# Mutating a helical minibinder against a Ralstonia DUF1484 protein

The target, a DUF1484 domain-containing protein from Ralstonia: MRKPIQPPQVLALTQLCELVQRLRPEPAHGNKRTVPASAATLRQLEATGTLIYMTTEEACAQLLNVCNGLVGILQLLDVWGERSTECRCLYSLLAPLKRELDGAVQDVQAML

The starting 64-residue minibinder: SFFSSSSRRRRVRKFLSLPPVLRAFLFHVKKVREERGGGEEAEEAIQAALQRFVDAASEIFRSA

Predicted complex (target, then binder):
């Protein structure tokens, strides 16, 4: 069975989890001290953090492009809605979905 | 068996809290190095900050 293709954000978070696990001794032994930080480990944490930030921002940019497309669609439906009940209905259905998408994108960006 | 979408959504939200925690740690390390250089006092501060980050990250993983 082929390995599924992981989104870049999932891959970056997986790499971060692996780094954190390398820094922890075995928790089952009651040892809670981390391994002392090496310069290489700190560089890996920095690189992983940058990767997470960049891939998440890229995904948000793609979602904002979708939002911009929906603005255009809503504008067309608004123009034609004076002459078409179907366009007015579609506008009423689509506008709240676009609003929810805007909010979800803003929430994710706020976590960056 | 099947997936609960509620469980997956909760896992995603918990993992999304990890980047701000990592960013705060890395910012603190940078600040310590700029203000204190690379002496033993700075290394102890960095190690203490690393401990706090690992503890917070482990809590996120455990509750995810």
């Amino acid at each position: 069975m082929r390995k599924p293709i992981q989104p870049p954000q999932v891959l970056a978070l997986t790499q971060l989890c692996e780094l954190v696990q390398r820094l922890r001794p075995e928790p089952a032994h009651g040892n809670k001290r981390t391994v002392p930080a090496s310069a290489a480990t700190l560089r890996q944490l920095e690189a992983t953090g940058t990767l997470i930030y960049m891939t998440t921002e890229e995904a948000c940019a793609q979602l904002l492009n979708v939002c911009n497309g929906l603005v255009g669609i809503l504008q067309l439906l608004d123009v034609w809605g004076e002459r078409s009940t179907e366009c007015r209905c579609l506008y009423s259905l689509l506008a709240p979905l676009k609003r929810e998408l805007d909010g979800a994108v803003q929430d994710v960006q706020a976590m960056l | 068996s099947f997936f609960s979408s509620s469980s997956r959504r909760r896992r995603v939200r918990k993992f999304l809290s990890l980047p701000p925690v990592l960013r705060a740690f890395l910012f603190h390390v940078k600040k310590v190095r700029e203000e204190r250089g690379g002496g033993e006092e700075a290394e102890e501060a960095i190690q203490a900050a690393l401990q706090r980050f690992v503890d917070a990250a482990s809590e996120i993983f455990r509750s995810a």

The target site was largely helical. It combined nonpolar side chains, including L16, V20, L45 and I52, with aromatic Y53, charged R24 and E46, a loop around T34, and the chain's end at L112.

All structures and binding outcomes here came from computation rather than experiment. The starting binder could not be placed reliably on the target. Each step mutated the best design so far and was judged against it, and only improvements were carried forward.

## Step 1: R62D

Variant R62D showed a predicted gain in affinity and was kept. The binder now took a defined position, with D62 on its second helix forming a salt bridge to target R24. Reversing the charge plausibly turned repulsion between arginines into attraction.

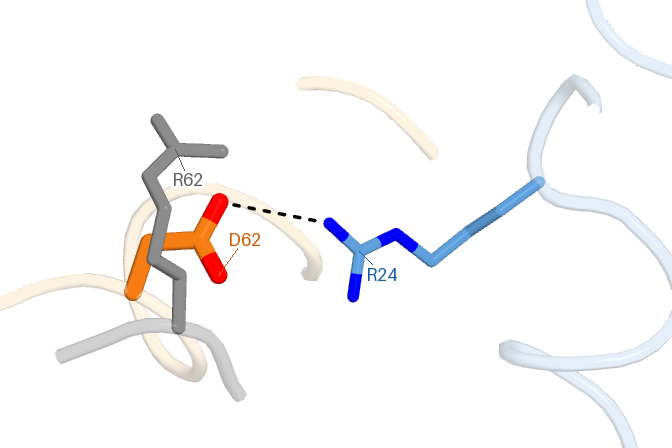
R62D beside target R24, with the old side chain gray, the new one orange and the target blue. These views use one predicted model apiece and draw its polar contacts as dashes; the text counts only contacts that most of the models share.

## Step 2: L22I+R23K

The prediction placed L22I+R23K above the best design so far, and both mutations were retained. On the binder's first helix, residue 22 shifted from target L16 and L45 to G49 and I52. K23 still lay against target Y53 but lacked arginine's hydrogen bond to the L112 backbone. Neither mutation could be credited separately.

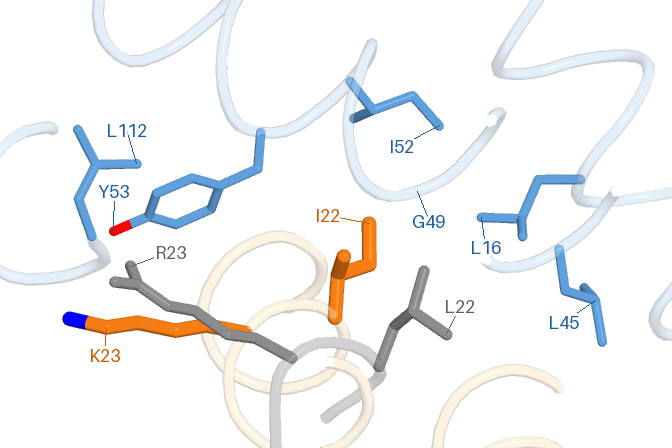
L22I+R23K with target L16, L45, G49, I52, Y53 and L112.

## Step 3: E43L

Modelled binding after E43L fell sharply, leaving no reliable placement. Binder E43 had only grazed target A37, so its contacts did not explain the loss.

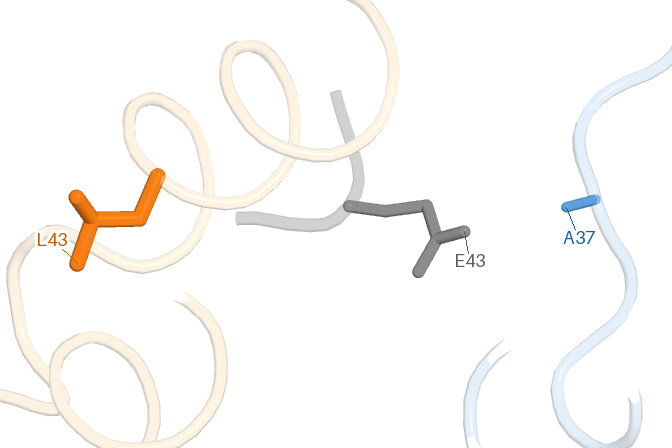
E43L overlaid on the earlier pose, near target A37.

## Step 4: L16F+P19V+Q47V

In the L16F+P19V+Q47V variant, the predicted interaction was weakened. Binder residue 16 kept target V108 but lost M111, while residue 19 exchanged target L112 for M111. Valine at 47 still touched target P36, but its side chain could not replace glutamine's hydrogen bond to the A37 backbone, one possible cause of the decline.

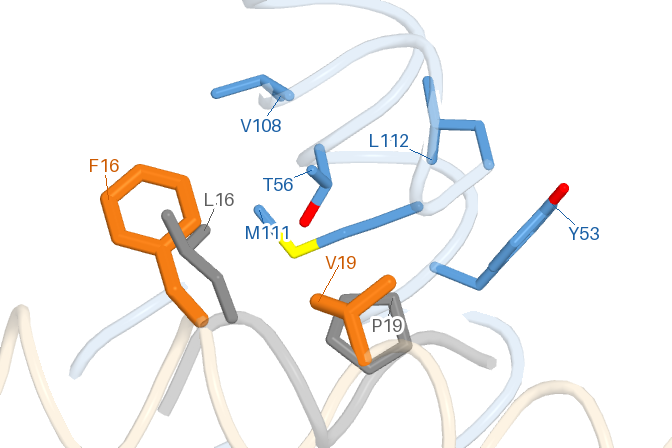
L16F+P19V with target Y53, T56, V108, M111 and L112.

## Step 5: L26R

The computed effect of L26R was strongly unfavorable for binding. The leucine had rested against target E46 and T50, whereas the variant had no dependable pose. Despite the nearby glutamate, a long, charged side chain probably fitted poorly so close to the target helix.

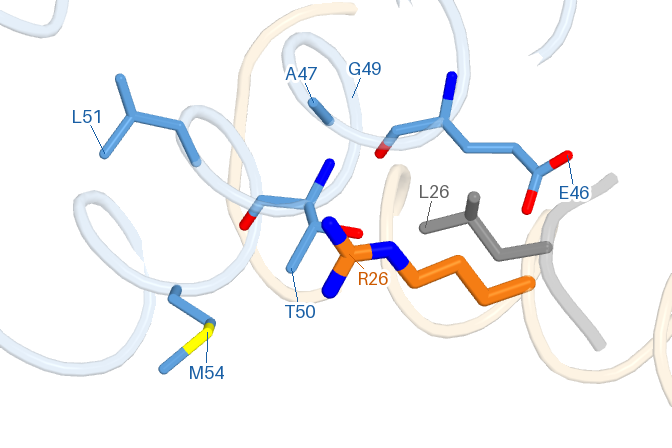
L26R overlaid on the earlier pose, near target E46, G49 and T50.

## Step 6: F53I

Variant F53I showed a large predicted loss in affinity. Binder F53 had leaned on target L16, and without it the arrangement of the complex became uncertain. Hydrophobicity alone seemed insufficient, perhaps because isoleucine lacks the ring's reach and flat face.

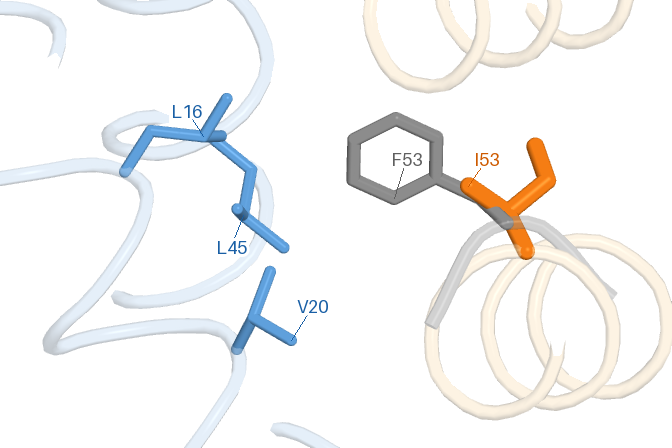
F53I overlaid on the earlier pose, near target L16, V20 and L45.

## Step 7: F15Y

The prediction put F15Y about level with the best design so far. Binder F15 had touched target L13, but tyrosine found no lasting partner, and binder L16 also lost target V108. These contacts apparently contributed little, and F15 stayed.

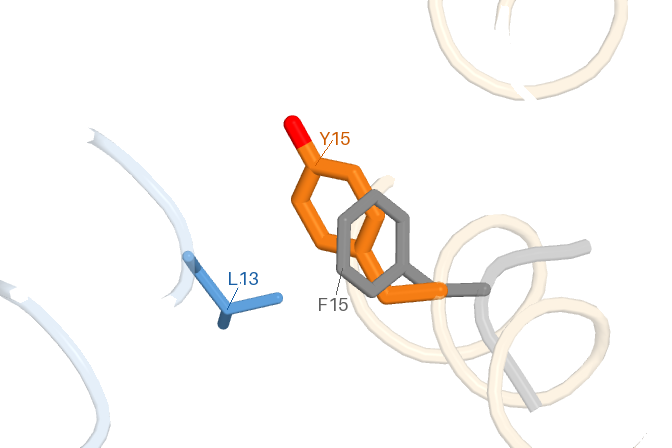
F15Y beside target L13.

## Step 8: V29A+S58N

Per the model, binding after V29A+S58N dropped steeply, and no clear pose remained. Binder V29 had only brushed target E46, while S58 had touched and hydrogen-bonded to target R24. Asparagine may have crowded that arginine, or alanine may have loosened the binder's own packing.

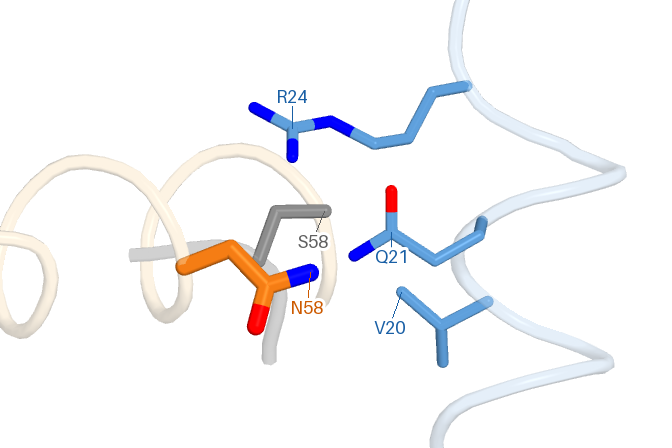
S58N overlaid on the earlier pose, near target V20, Q21 and R24.

## Step 9: P19V+Q51D+S58A

In the P19V+Q51D+S58A variant, the predicted interaction was strengthened, and all three mutations were carried forward. Binder residue 51, previously in marginal contact, formed a salt bridge with target R33. V19 met target Y53, T56 and M111, and A58 stayed against R24 without serine's hydrogen bond. Binder Q47 also gained a hydrogen bond to target R33, and F53 reached target L45. The new charge pair may have helped, but its share was not isolated.

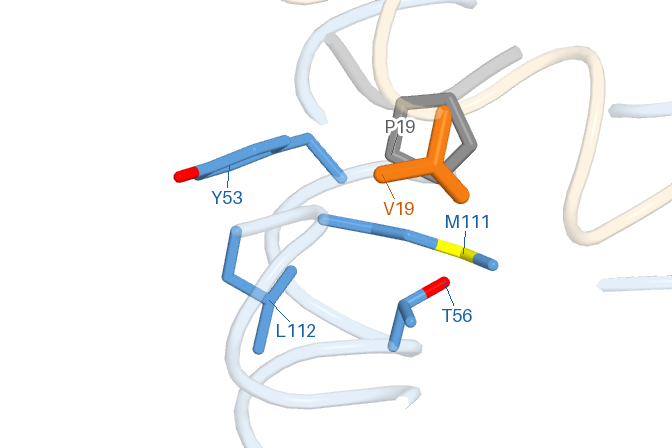
P19V with target Y53, T56, M111 and L112.

## Step 10: D51H+F61M

The computed effect of D51H+F61M was roughly neutral, so neither was adopted. Binder residue 51 gave up its salt bridge to target R33 and settled against T34. Residue 61 kept target C17 and V20 while trading L16 for Q21. New packing may have offset the losses.

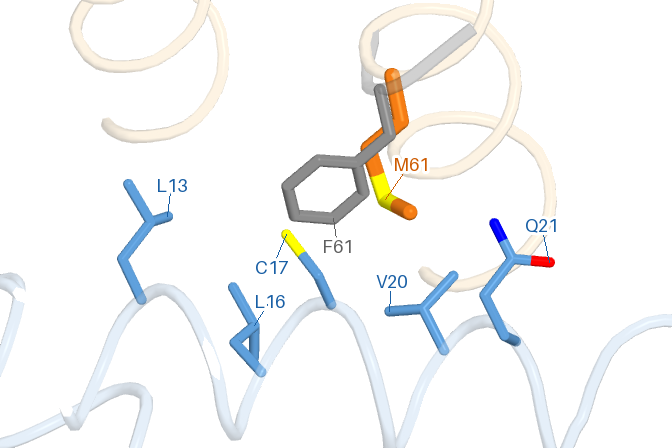
F61M with target L13, L16, C17, V20 and Q21.

## Step 11: K23W

Variant K23W brought a large predicted loss in affinity. By this stage, binder K23 touched target Y53 and L112 and donated a hydrogen bond to the L112 backbone. Tryptophan retained only Y53. A flexible, positively charged side chain probably suited the target's C-terminus better than a bulky ring.

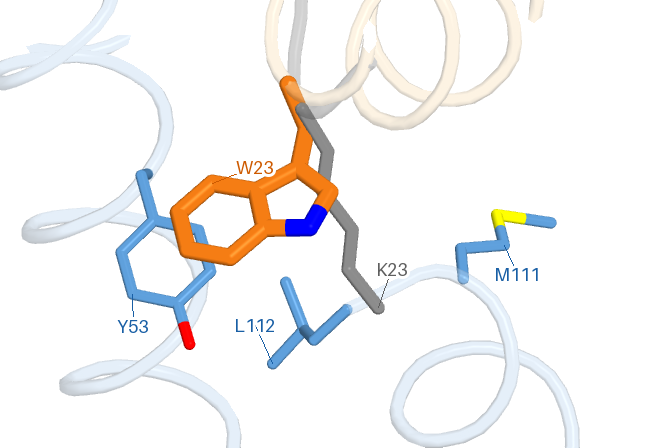
K23W with target Y53, M111 and L112.

## Step 12: K23F

The prediction placed K23F far below the best design so far. Phenylalanine contacted target I52, Y53 and L112 but could not supply the hydrogen bond, and binder V19 lost target Y53. Together, the two aromatic substitutions suggested that packing could not replace lysine's charged tip.

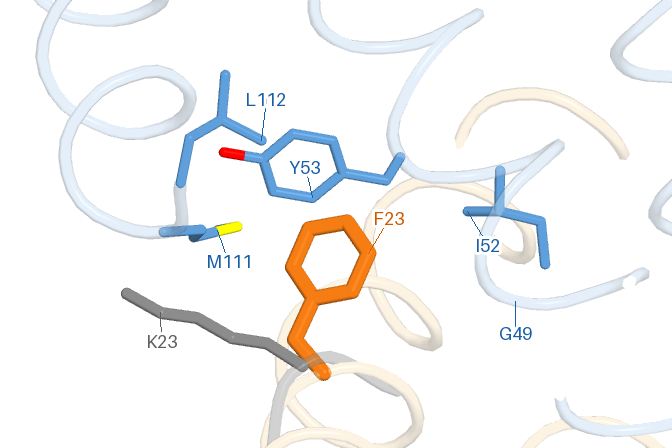
K23F with target G49, I52, Y53, M111 and L112.

## Step 13: D51Y

Modelled binding after D51Y moved neither clearly up nor down, and D51 remained. Tyrosine replaced the salt bridge to target R33 with packing against L23 and T34 and a hydrogen bond to the V35 backbone. This target loop seemed to accept quite different chemistries.

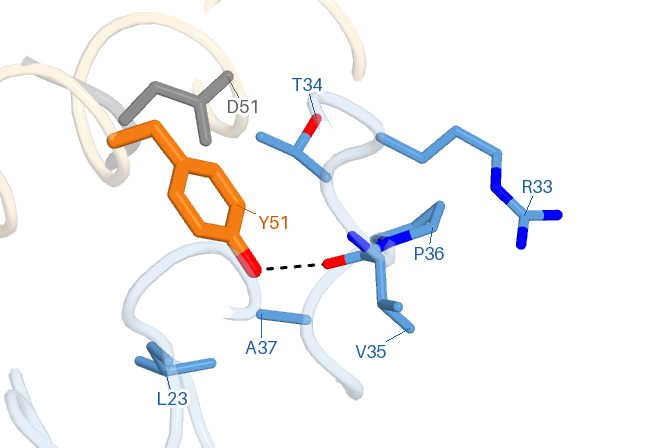
D51Y with target L23, R33, T34 and V35.

## Step 14: A57I

In the A57I variant, the predicted interaction was essentially preserved. The larger side chain reached target L16 as well as V20, but binder F53 lost target L45 and binder F61 lost V20. The added bulk appeared only to redistribute packing, and alanine stayed.

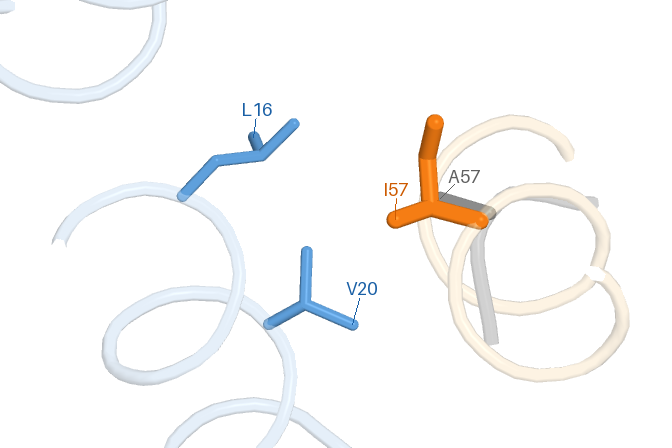
A57I beside target L16 and V20.

## Step 15: Q47N+F53I+D62Q

The computed effect of Q47N+F53I+D62Q was strongly unfavorable, with no trustworthy placement. Binder Q47 had engaged target R33, P36 and A37, F53 had covered L16 and L45, and D62 had paired with R24. F53I had already been damaging alone, so the cost of shortening residue 47 or neutralizing residue 62 remained unknown.

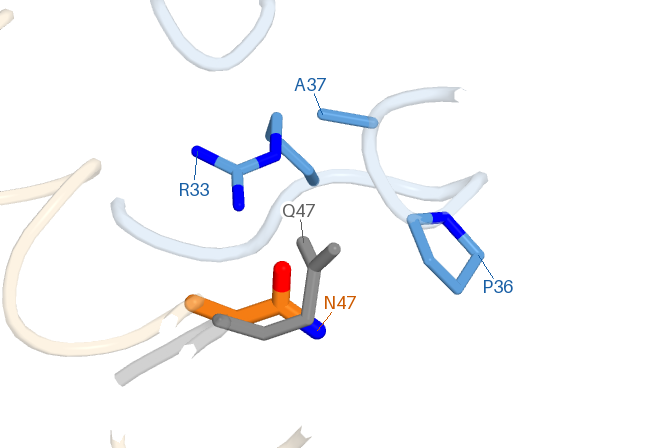
Q47N overlaid on the earlier pose, near target R33, P36 and A37.

## Step 16: F15V+Q47F+A57M

Variant F15V+Q47F+A57M showed a predicted loss in affinity. Binder residue 15 lost target I52, while residue 57 added target L16. F47 lay against target A37 and L42 without glutamine's hydrogen bonds, and the salt bridge from binder D51 to target R33 disappeared. Lost polar contacts may have outweighed the new packing, though no single mutation could be blamed.

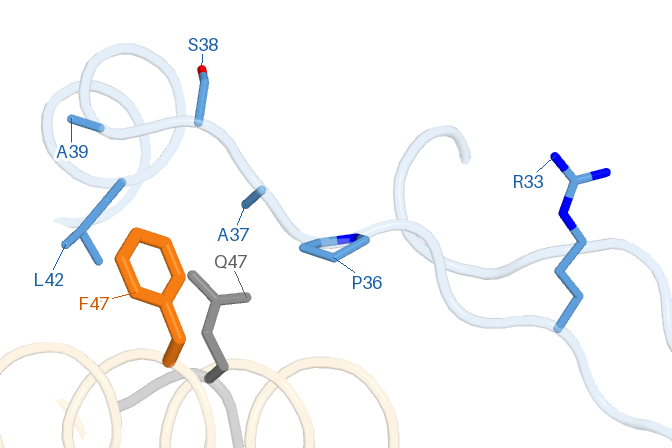
Q47F with target R33, P36, A37 and L42.

## Step 17: F61M

The prediction put F61M alone roughly level with the best design so far, so F61 stayed. Methionine again contacted target C17, V20 and Q21 while releasing L16. A flexible nonpolar side chain apparently served about as well as a ring here.

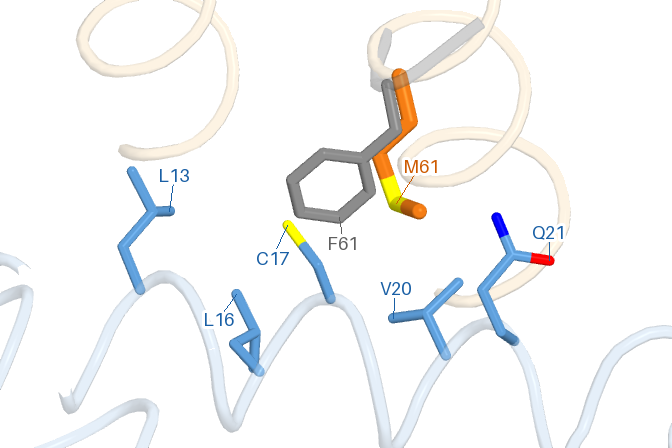
F61M among target L13, L16, C17, V20 and Q21.

## Step 18: P20R

Per the model, binding after P20R moved upward, and the mutation was kept. Proline had scarcely reached target M111, whereas arginine hydrogen-bonded to the backbone of A110 and M111. Carbonyl groups at a helix's C-terminal end often lack partners, which probably made arginine a good match. Nearby, binder F27 gained contact with target Y53.

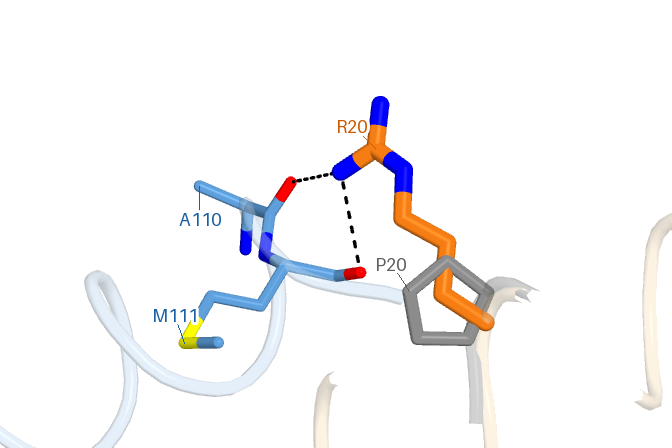
P20R beside target A110 and M111.

## Step 19: D51Y+D55E+S63A

In the D51Y+D55E+S63A variant, the predicted interaction was about unchanged, and the mutations were not retained. Binder D51 had by now come to hydrogen-bond with target T34. Tyrosine bonded instead to the V35 backbone and rested on L23 and T34, apparently another even exchange. Binder residues 55 and 63 had no persistent target contact before or after.

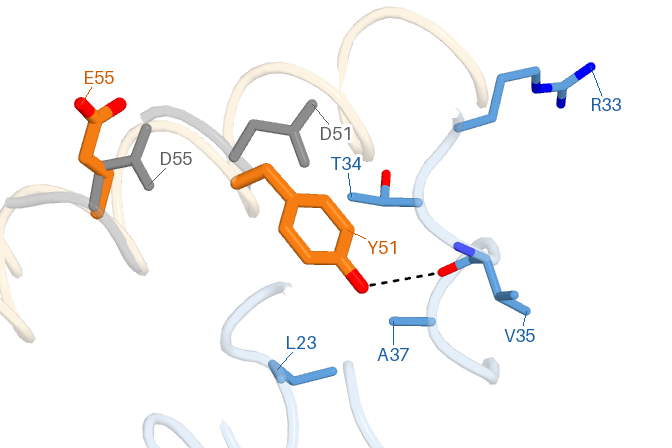
D51Y+D55E with target L23, R33, T34, V35 and A37.

## The resulting design

The best design overall came from step 18 and carried P19V+P20R+L22I+R23K+Q51D+S58A+R62D. Its predicted binding was far better than that of the start, and its interface was modelled with confidence.

Its sequence: SFFSSSSRRRRVRKFLSLVRVIKAFLFHVKKVREERGGGEEAEEAIQAALDRFVDAAAEIFDSA

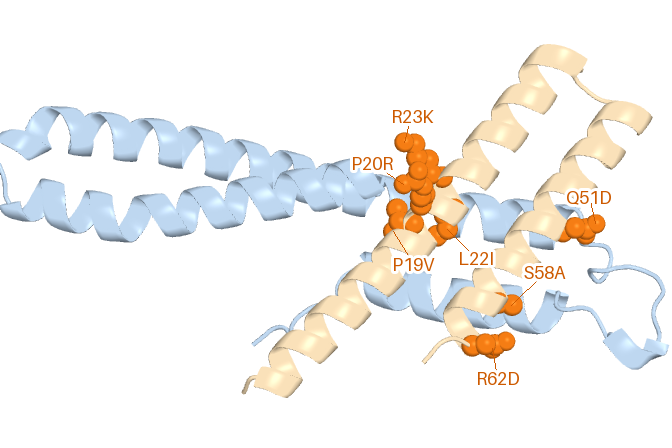
The final complex, with the target pale blue, the binder pale orange and the side chains that differ from the start as orange spheres.

## What the predictions favored

The predictions favored a nonpolar face spanning both binder helices. On the first, V19, I22 and L26 covered the target helix from E46 to T56. On the second, F53 met target L16, V20 and L45. Leucine at 26 and the aromatic ring at 53 appeared especially important, since L26R and F53I each sharply reduced predicted binding.

Around that face, the favored polar residues complemented specific target groups. Acidic D62 paired with target R24, while basic R20 and K23 donated hydrogen bonds to the backbone at the target's C-terminus. The predictions argued against aromatic residues at binder position 23 and, for unclear reasons, against E43L. They also supported glutamine at 47 and a small residue at 58, although only through combined mutations.

Other binder positions were more permissive. Position 15 accepted phenylalanine or tyrosine, 51 aspartate or tyrosine, 57 alanine or isoleucine, and 61 phenylalanine or methionine, with no clear predicted benefit from added bulk.